The binder covers a stretch of loop and the neighboring helical surface on a UrcA family protein from Burkholderiales. This patch mixes hydrophobic and aromatic side chains with small polar and charged ones. The binder is an antibody Fv with a heavy chain (HC) and a light chain (LC).

Target sequence: MKHFFLFCAGLVMTGTLLAPGAGHAQGMPGAGSYSLKTVEAIPIPRDEHLKLWREVALKQCTDARKRFNLAPDQCLQVIAAKADACSVKLAPETPEMVRTTAAAKDVGRKYLHCAVPYYFCKGVEVKSEVEVLAQCK

Starting design: VH: EVQLQQSGAELVKPGASVKLSCTSSGFTYTSYVIQWVKQRPEEGLEWIGRIVSYNLEAKYDPKFQGKATITVDTSSNTAYLQLNSLTSEDTALYYCTRFPYFPSHGPEYWGQGTLVTVSA VL: DIQMTQSPASLSASVGETVTITCRASGNDSSVLSWFQQKQGKSPQLLVYSADELADGVPSRFSGSGSGTQYSLKINSLQPEDFGTYYCQHMSTQTSTFGGGTKLEIK

Modelled complex:
């Protein structure tokens, strides 16, 4: 009836293999999870567009402990500081008026990669899953 | 929770003006678009116009040029629709809608509608 | 000047059937198109935005498609609660336009 027994030799206590925060230390949702087609009808100035991506970055702190291994207030401080720097860095590369979905997604991808950390281990930022496994022990 | 609360029903005489309000609460993002939509009894939806929060620029369907004026007070999160020189053709339910500039996922919200009745 | 032609104007269907509603724009100014459902005496509710993105809480039996000047809303396996009036809305740089509506009734 069930074809699921190809893995029956596995560990009986599979739950013990999952440490808190050992789940997906995932980066941001891609720019595709945000509808950006409004800019094609209603173009948006550079500064307003970057401000909206800053707000998106800060929104990631809703689940700060799972996402980043940070307390919520620490998450807001870290991301606000990164986002302010990223706004300055990306302004010259952002069109004065953002008119296309392609441009909006490109800016968004760059902004979120710049402003949103990967993860933290014992208060120290790590930038890959390899570093998580090495430093969060 | 996101809410759009519209002002109460209006009973007005032909030739008068009326100003409807639509107050937003519970929204996260600071750039947005407000639209006003007309629906006469037993008829379809008619776009009146929109206003963009970041520069307060309004745009209108040509049929409503001179008839409608859309404004927003960003400090109170309240949009207004003023209708001038009312006639029986202006008797309708008027909706405000708000959508964020982004992000995605179900962004457009509608008020409950304000009934305007123009009666001699 | 963008005009929206929505068809059919009315449609009778049985529970369990699949229906498709279409909207055609007279020009190709923008691809920002939404679909709404309105039940008698209620505010319209968003079903689909950006042509093919399903709004939160909308059942997966609804789907949108299209680009440029041609757009469709498909409703698979109709349920009793799906009957009502459907509208598309196209947004352009200067204006926005609703389709004329499609009244979906029980056969």
């Amino acid at each position: 009836m069930k074809h699921f027994f190809l893995f029956c030799a596995g560990l009986v206590m599979t739950g013990t293999l999952l440490a808190p925060g050992a789940g997906h230390a995932q980066g941001m949702p891609g720019a595709g999870s945000y509808s950006l087609k409004t800019v094609e009808a209603i173009p948006i100035p550079r500064d307003e567009h970057l401000k909206l991506w800053r707000e998106v970055a800060l929104k990631q702190c809703t689940d700060a402990r799972k996402r980043f291994n940070l307390a919520p207030d620490q998450c807001l401080q870290v991301i606000a500081a990164k986002a302010d720097a990223c706004s300055v860095k990306l302004a010259p590369e952002t069109p004065e008026m953002v008119r296309t979905t392609a441009a909006a997604k490109d800016v968004g991808r760059k902004y979120l990669h710049c402003a949103v950390p990967y993860y933290f281990c014992k208060g120290v930022e790590v930038k890959s899953e390899v570093e998580v496994l090495a430093q969060c022990k | 929770e996101v809410q759009l609360q519209q002002s109460g029903a209006e009973l007005v005489k032909p030739g008068a003006s009326v100003k409807l309000s639509c107050t937003s609460s519970g929204f996260t993002y600071t750039s947005y678009v407000i639209q006003w939509v007309k629906q006469r009894p037993e008829e379809g939806l008619e776009w009146i116009g929109r206003i963009v929060s970041y520069n307060l620029e309004a745009k209108y369907d040509p049929k409503f040029q001179g008839k409608a004026t859309i404004t927003v007070d960003t400090s109170s999160n309240t949009a207004y629709l003023q209708l001038n020189s009312l006639t029986s053709e202006d008797t309708a339910l008027y909706y405000c809608t708000r959508f964020p500039y982004f992000p995605s996922h179900g962004p457009e919200y509608w008020g409950q509608g304000t009934l305007v009745t123009v009666s001699a | 000047d963008i005009q929206m032609t929505q068809s059919p104007a009315s449609l009778s269907a049985s529970v369990g059937e699949t229906v498709t509603i279409t909207c055609r724009a007279s020009g190709n100014d923008s691809s920002v198109l939404s679909w709404f459902q309105q039940k008698q005496g209620k505010s319209p509710q968003l079903l689909v935005y950006s042509a093919d993105e399903l709004a939160d809480g909308v059942p997966s039996r609804f789907s949108g498609s299209g680009s440029g000047t041609q757009y469709s809303l498909k409703i698979n396996s109709l349920q009793p609660e799906d009957f009502g009036t459907y509208y598309c809305q196209h947004m352009s740089t200067q204006t926005s336009t609703f389709g004329g509506g499609t009244k979906l009734e029980i056969k």

Numbering runs sequentially along each chain rather than following an antibody scheme. Binder residues carry an HC or LC label, and all others belong to the target. Every structure and outcome here is computed from a predicted interface, not measured. Each variant is built on the running best and compared with it, beginning with the starting design.

## Variant 1: two HC tyrosines and two LC sites

HC Tyr29His, HC Tyr101Leu, LC Ser50Gln and LC Met91Tyr are together strongly disfavored by the calculation. No reliable bound arrangement emerges, so only the old contacts can be described.

HC Tyr101, in CDR-H3, packs against target Thr38, Ile42, Ile44 and Leu52 and hydrogen bonds to the Ile42 backbone. Leucine stays hydrophobic but has neither a ring nor a hydroxyl. HC Tyr29, in CDR-H1, rests on Glu55 and Val56. LC Ser50 hydrogen bonds to Ser35, and LC Met91 lies against Ala41 and Ile42. With all these sites altered at once, the loss cannot be assigned to any one. The starting design remains the running best.

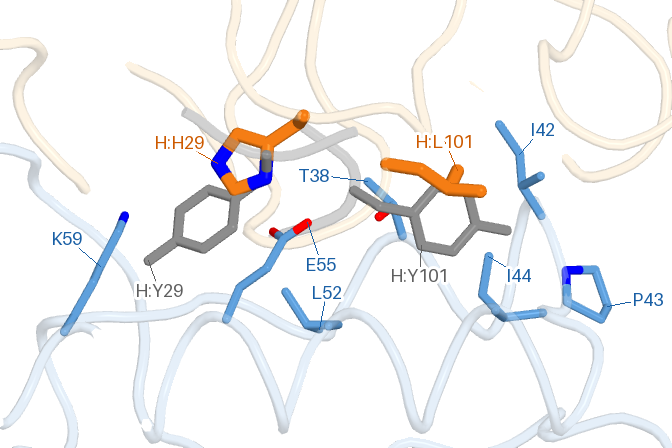
HC Tyr101Leu and HC Tyr29His near target Thr38, Ile42, Ile44, Leu52 and Glu55, with old side chains in gray, new ones in orange and target residues in blue. These views use one predicted model apiece and draw its polar contacts as dashes; the text goes by what most predictions agree on, which may be fewer bonds.

## Variant 2: three HC aromatics and an LC serine

The calculation disfavors the combination of HC Tyr29Leu, HC Phe99Met, HC Phe102Asn and LC Ser31Pro, and it is dropped.

HC Phe102, in CDR-H3, sits against a largely hydrophobic group formed by target Leu36, His49, Leu52, Trp53 and Val56. The smaller, polar asparagine reaches only Tyr34 and Leu52, and HC Leu29 has no lasting contact. HC Met99 and LC Pro31 do settle against Ile42 and Lys37, respectively, but the binder shifts. HC Glu57 gains a salt bridge to target Arg99, while HC Arg50 leaves Ile42 and HC Tyr54 loses its hydrogen bond to the Pro43 backbone. The lost packing plausibly outweighs the gains, though no mutation is isolated.

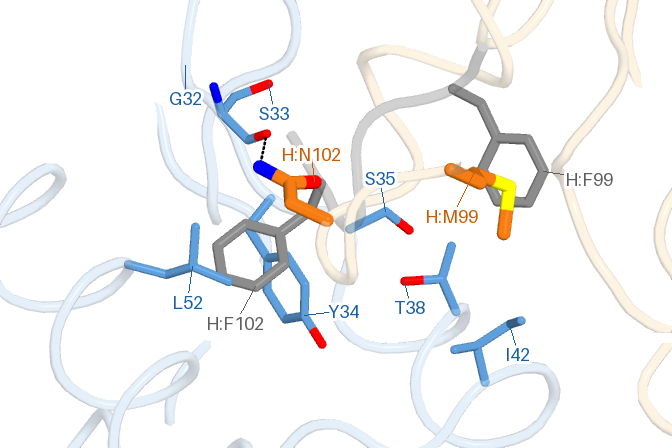
HC Phe102Asn and HC Phe99Met with target Tyr34, Thr38, Ile42 and Leu52.

## Variant 3: HC positions 54 and 103

HC Tyr54Trp with HC Pro103Ala is favored by the calculation and becomes the running best.

In CDR-H2, HC Tyr54 packs on target Ile44, Pro45 and Glu48 and hydrogen bonds to the Pro43 backbone. Tryptophan gives up that bond, keeps the packing and extends it to Ile42. In CDR-H3, alanine loses the proline's contact with Tyr34, while LC Ser50 gains a backbone hydrogen bond to Lys37. The broader ring may help, or removing proline may let CDR-H3 settle differently; this pair cannot separate the two.

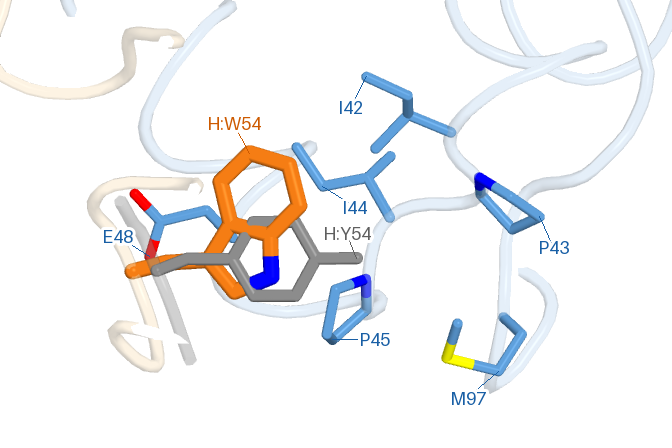
HC Tyr54Trp beside target Ile42, Pro43, Ile44, Pro45 and Glu48.

## Variant 4: HC position 103 and LC position 50

Pairing HC Ala103Ile with LC Ser50Trp is disfavored by the calculation, so neither is kept.

The isoleucine restores packing on target Tyr34. In CDR-L2, the tryptophan lies against Ser35 and Lys37 but loses the hydrogen bonds that LC Ser50 makes to both, and LC Val32 comes away from Lys37. CDR-H1 picks up contacts with Glu48, Glu55 and Val56. One possible reading is that extra bulk suits this polar stretch of loop less well than the hydrogen bonds it displaces.

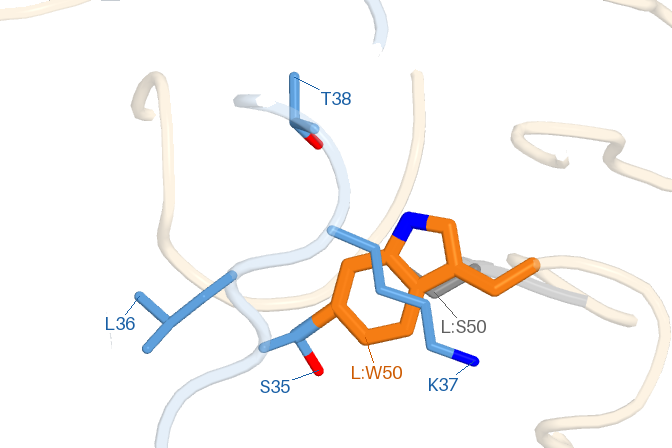
LC Ser50Trp next to target Ser35, Leu36, Lys37 and Thr38.

## Variant 5: LC position 53

LC Glu53Asp is neutral in the calculation, and the running best stands. Neither residue at this CDR-L2 position holds a contact with the target. Shortening the side chain while keeping its charge apparently gives the interface little to respond to.

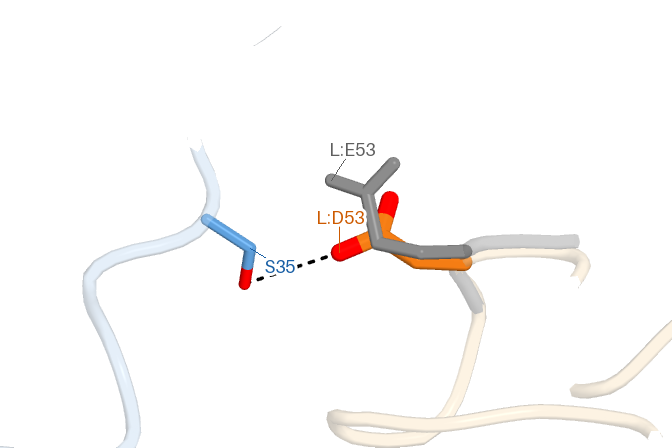
LC Glu53Asp with target Ser35.

## Variant 6: two HC aromatics and two LC serines

The calculation strongly disfavors HC Trp54Asn, HC Phe102Met, LC Ser30Met and LC Ser92Ile as a set, and none is carried forward.

The complex cannot be modelled with confidence. Asparagine removes the ring that covers target Ile42, Ile44, Pro45 and Glu48, while methionine replaces the one against Leu36, His49, Leu52 and Trp53. The LC serines, one against Glu40 and the other grazing Ala41, both become larger and hydrophobic. A small polar residue at HC position 54 is a plausible liability, but any of these mutations could contribute.

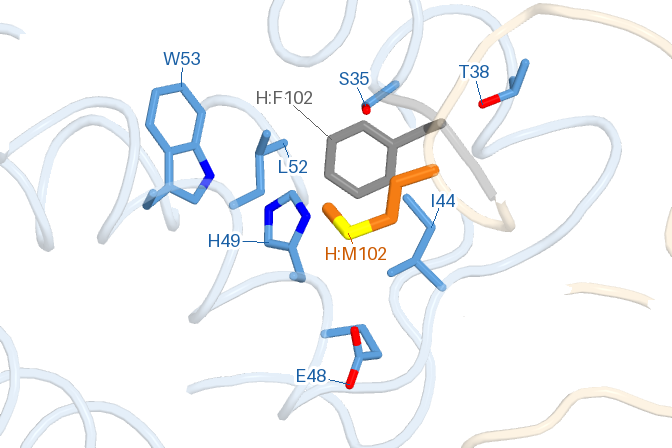
HC Phe102Met among target Ile44, His49, Leu52 and Trp53.

## Variant 7: CDR-H3 and HC position 52

HC Val52Thr, HC Phe102Met, HC Ser104Leu and HC Gly106Tyr are jointly favored by the calculation, and all four enter the running best.

HC Met102 keeps the packing on target Leu36, Leu52 and Trp53 and exchanges His49 for Tyr34. Its flexible, nonpolar side chain is evidently acceptable here, although it also appears in variant 6. HC Leu104 reaches Pro29, Ser33 and Tyr34, where the serine has no stable contact. HC Tyr106 brushes Ser35 and Thr38, and HC Thr52, like the valine, only grazes Ile42.

HC Ala103 now forms a backbone-to-backbone hydrogen bond with Ser35, while LC Ser50 loses its bonds to Ser35 and Lys37. Wider coverage of the target loop by CDR-H3 may explain the gain, but the credit belongs to the group.

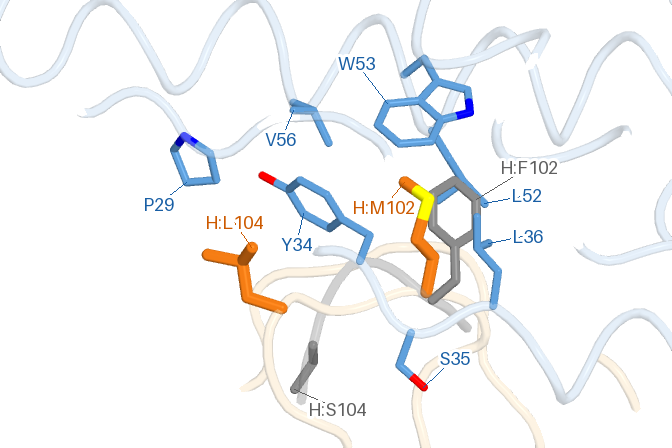
HC Phe102Met and HC Ser104Leu with target Pro29, Tyr34, Leu36, Leu52 and Trp53.

## Variant 8: HC position 101

On its own, HC Tyr101Glu is strongly disfavored by the calculation and is discarded.

The tyrosine packs among target Thr38, Val39, Ile42, Ile44 and Leu52 and hydrogen bonds to the Ile42 backbone. With glutamate, no dependable pose is found. A carboxylate is costly to bury among nonpolar groups, and it replaces neither the ring's surface nor the hydroxyl's ability to donate a hydrogen bond. Leucine in variant 1 also lacks both features, which is consistent with this site needing them.

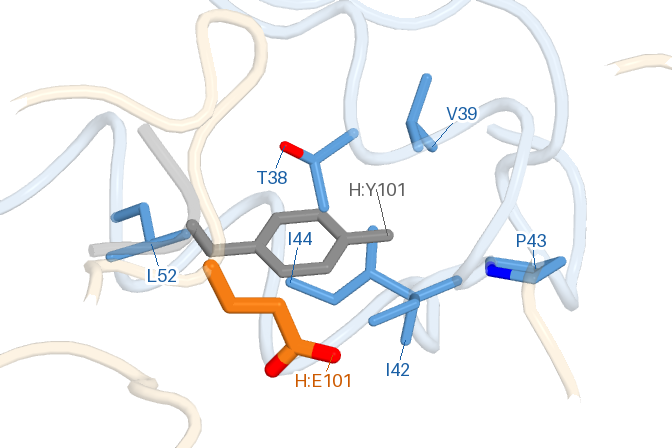
HC Tyr101Glu, laid onto the earlier design's pose, with target Thr38, Val39, Ile42, Ile44 and Leu52.

## Variant 9: LC position 49

The calculation is indifferent to LC Tyr49Arg, so the tyrosine stays. Both side chains at this framework position make only glancing contact with target Ser35. LC Glu53 gains a hydrogen bond to Ser35 and HC Thr30 loses one to Lys51. These changes may offset each other, or both may matter little.

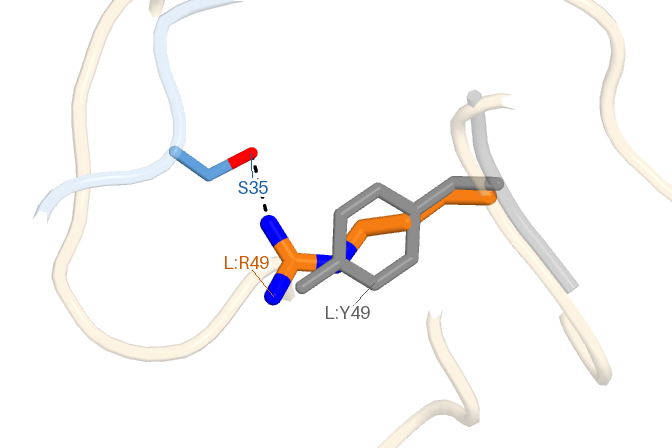
LC Tyr49Arg beside target Ser35.

## Variant 10: HC position 29

HC Tyr29Ile is strongly disfavored by the calculation, leaving the running best unchanged.

In the running best, the tyrosine only skims target Tyr34, Glu55 and Lys59, and isoleucine makes no persistent contact. That small direct loss hardly explains the outcome. The neighbors change too: HC Thr30 loses hydrogen bonds to Lys51 and Glu55, and HC Ser31 no longer packs on Glu48. The tyrosine may therefore hold CDR-H1 in position against the helix. Histidine and leucine here also belong to disfavored variants, though alongside other mutations.

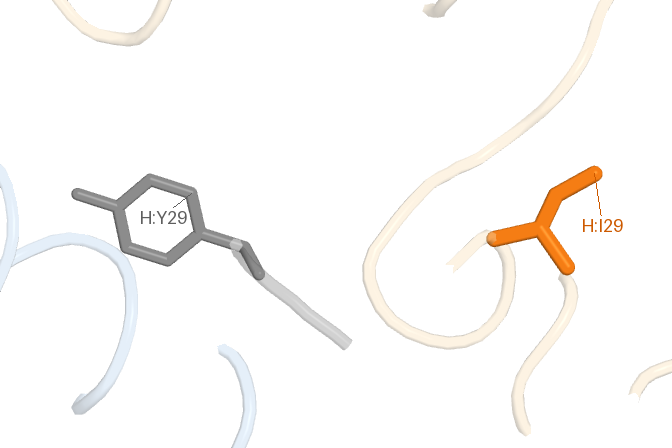
HC Tyr29Ile, with the old binder laid onto the new pose and no target residue close enough to draw.

## Variant 11: HC position 101 and LC position 30

Combined with LC Ser30Arg, HC Tyr101Glu is strongly disfavored by the calculation, and the pair is set aside.

Again the binder has no trustworthy placement. The tyrosine's hydrophobic packing and its bond to the target Ile42 backbone are removed, and a long cationic side chain replaces LC Ser30, which rests on Ala41 in the running best. Since the glutamate alone produces a similar result, this shows only that the arginine does not rescue it.

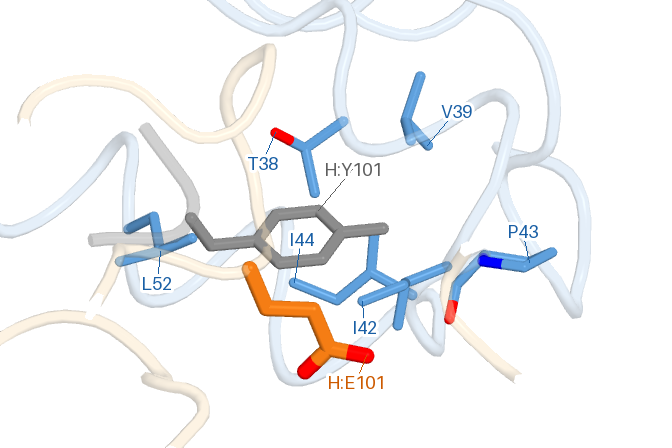
HC Tyr101Glu, laid onto the earlier design's pose, near target Val39, Ile42, Pro43, Ile44 and Leu52.

## Variant 12: HC position 54

The calculation favors HC Trp54Phe, which becomes the running best.

Phenylalanine keeps the packing on target Ile44, Pro45 and Glu48 but no longer reaches Ile42. LC Yyr49 gains packing on Ser35, while HC Thr30 loses its hydrogen bond to Lys51 and HC Ser31 loses contact with Glu48. These contacts do not readily explain the improvement. A compact ring may simply fit better, and the result suggests that this position needs neither tryptophan's size nor a hydrogen-bonding group.

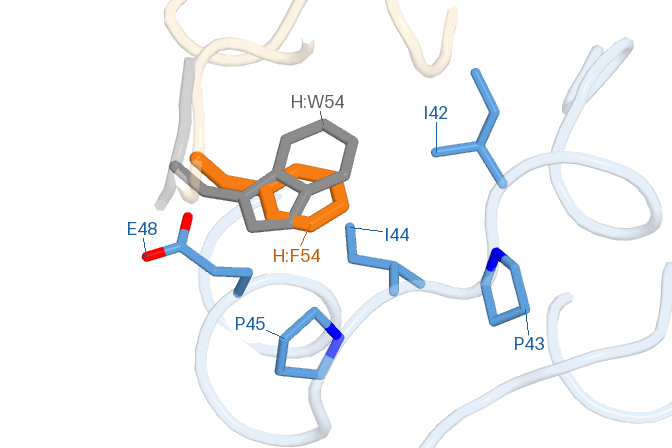
HC Trp54Phe against target Ile42, Ile44, Pro45 and Glu48.

## Variant 13: LC position 94

LC Gln94Arg is neither favored nor disfavored by the calculation, and glutamine is retained. Neither side chain at this CDR-L3 position engages the target consistently, so the added positive charge appears to have no partner.

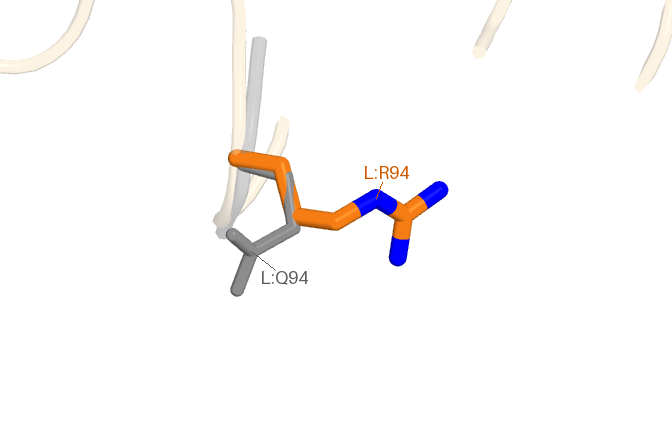
LC Gln94Arg, with no target residue near enough to be drawn.

## Variant 14: CDR-H3 and two LC sites

HC Phe99Asn, HC Tyr106Arg, LC Ser50Glu and LC Thr93Ser together are strongly disfavored by the calculation and are not adopted.

The prediction yields no convincing complex. In the running best, HC Phe99 packs on target Thr38, HC Tyr106 on Ser35 and Lys37, and LC Thr93 on Ala41, while LC Ser50 just reaches Lys37. The mutations remove two aromatic surfaces and put arginine at a site next to a target lysine. Glutamate could in principle pair with that lysine, but its individual effect, like the others, is unknown.

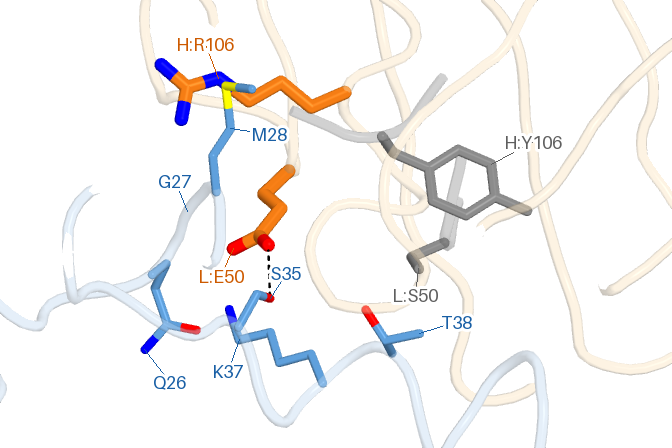
HC Tyr106Arg and LC Ser50Glu with target Ser35, Lys37 and Thr38.

## The resulting design

The overall best is variant 12, which has a confidently predicted interface and is strongly favored over the starting design. It carries HC Val52Thr, HC Tyr54Phe, HC Phe102Met, HC Pro103Ala, HC Ser104Leu and HC Gly106Tyr, with the LC unchanged.

Final design: VH: EVQLQQSGAELVKPGASVKLSCTSSGFTYTSYVIQWVKQRPEEGLEWIGRITSFNLEAKYDPKFQGKATITVDTSSNTAYLQLNSLTSEDTALYYCTRFPYMALHYPEYWGQGTLVTVSA VL: DIQMTQSPASLSASVGETVTITCRASGNDSSVLSWFQQKQGKSPQLLVYSADELADGVPSRFSGSGSGTQYSLKINSLQPEDFGTYYCQHMSTQTSTFGGGTKLEIK

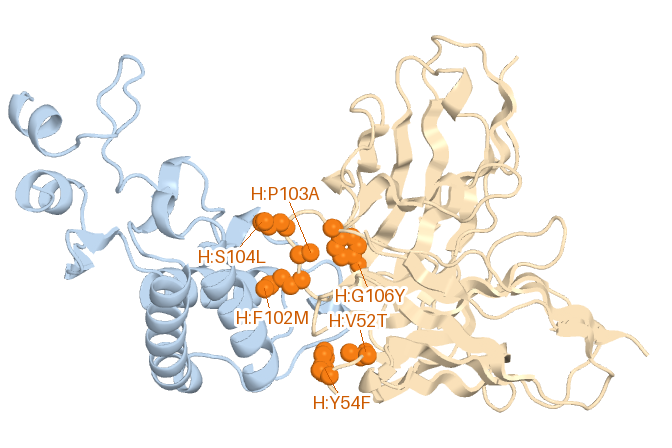
The whole final complex, with the target in pale blue, the binder in pale orange and side chains that differ from the start as orange spheres.

## What this target wants

The predictions favor an interface led by the HC, with the best evidence at three aromatic positions. HC Tyr101 packs on target Leu36, Val39, Ile42 and Ile44 and hydrogen bonds to the Ile42 backbone. HC position 54 suits a ring over Ile44, Pro45 and Glu48, with phenylalanine preferred to tryptophan. HC Tyr29 appears to support CDR-H1, where HC Thr30 bonds to Glu55.

The predictions also favor broad CDR-H3 coverage, although these residues are tested only in groups. Nonpolar HC Met102 lies against Tyr34, Leu36, Leu52 and Trp53, and HC Leu104 against Pro29, Ser33 and Tyr34. HC Ala103 pairs its backbone with Ser35, HC Phe99 covers Thr38, and HC Tyr106 covers Ser35 and Lys37. HC Glu108, never varied, forms a salt bridge with Lys37. LC Val32, LC Met91 and LC Thr93 add packing around Ala41.

The clearest things to avoid are glutamate at HC position 101 and isoleucine at HC position 29. Asparagine in place of the rings at HC positions 54, 99 and 102 appears only in disfavored combinations, as does any replacement of LC Ser50. The mutations tried at LC positions 49, 53 and 94 make little predicted difference.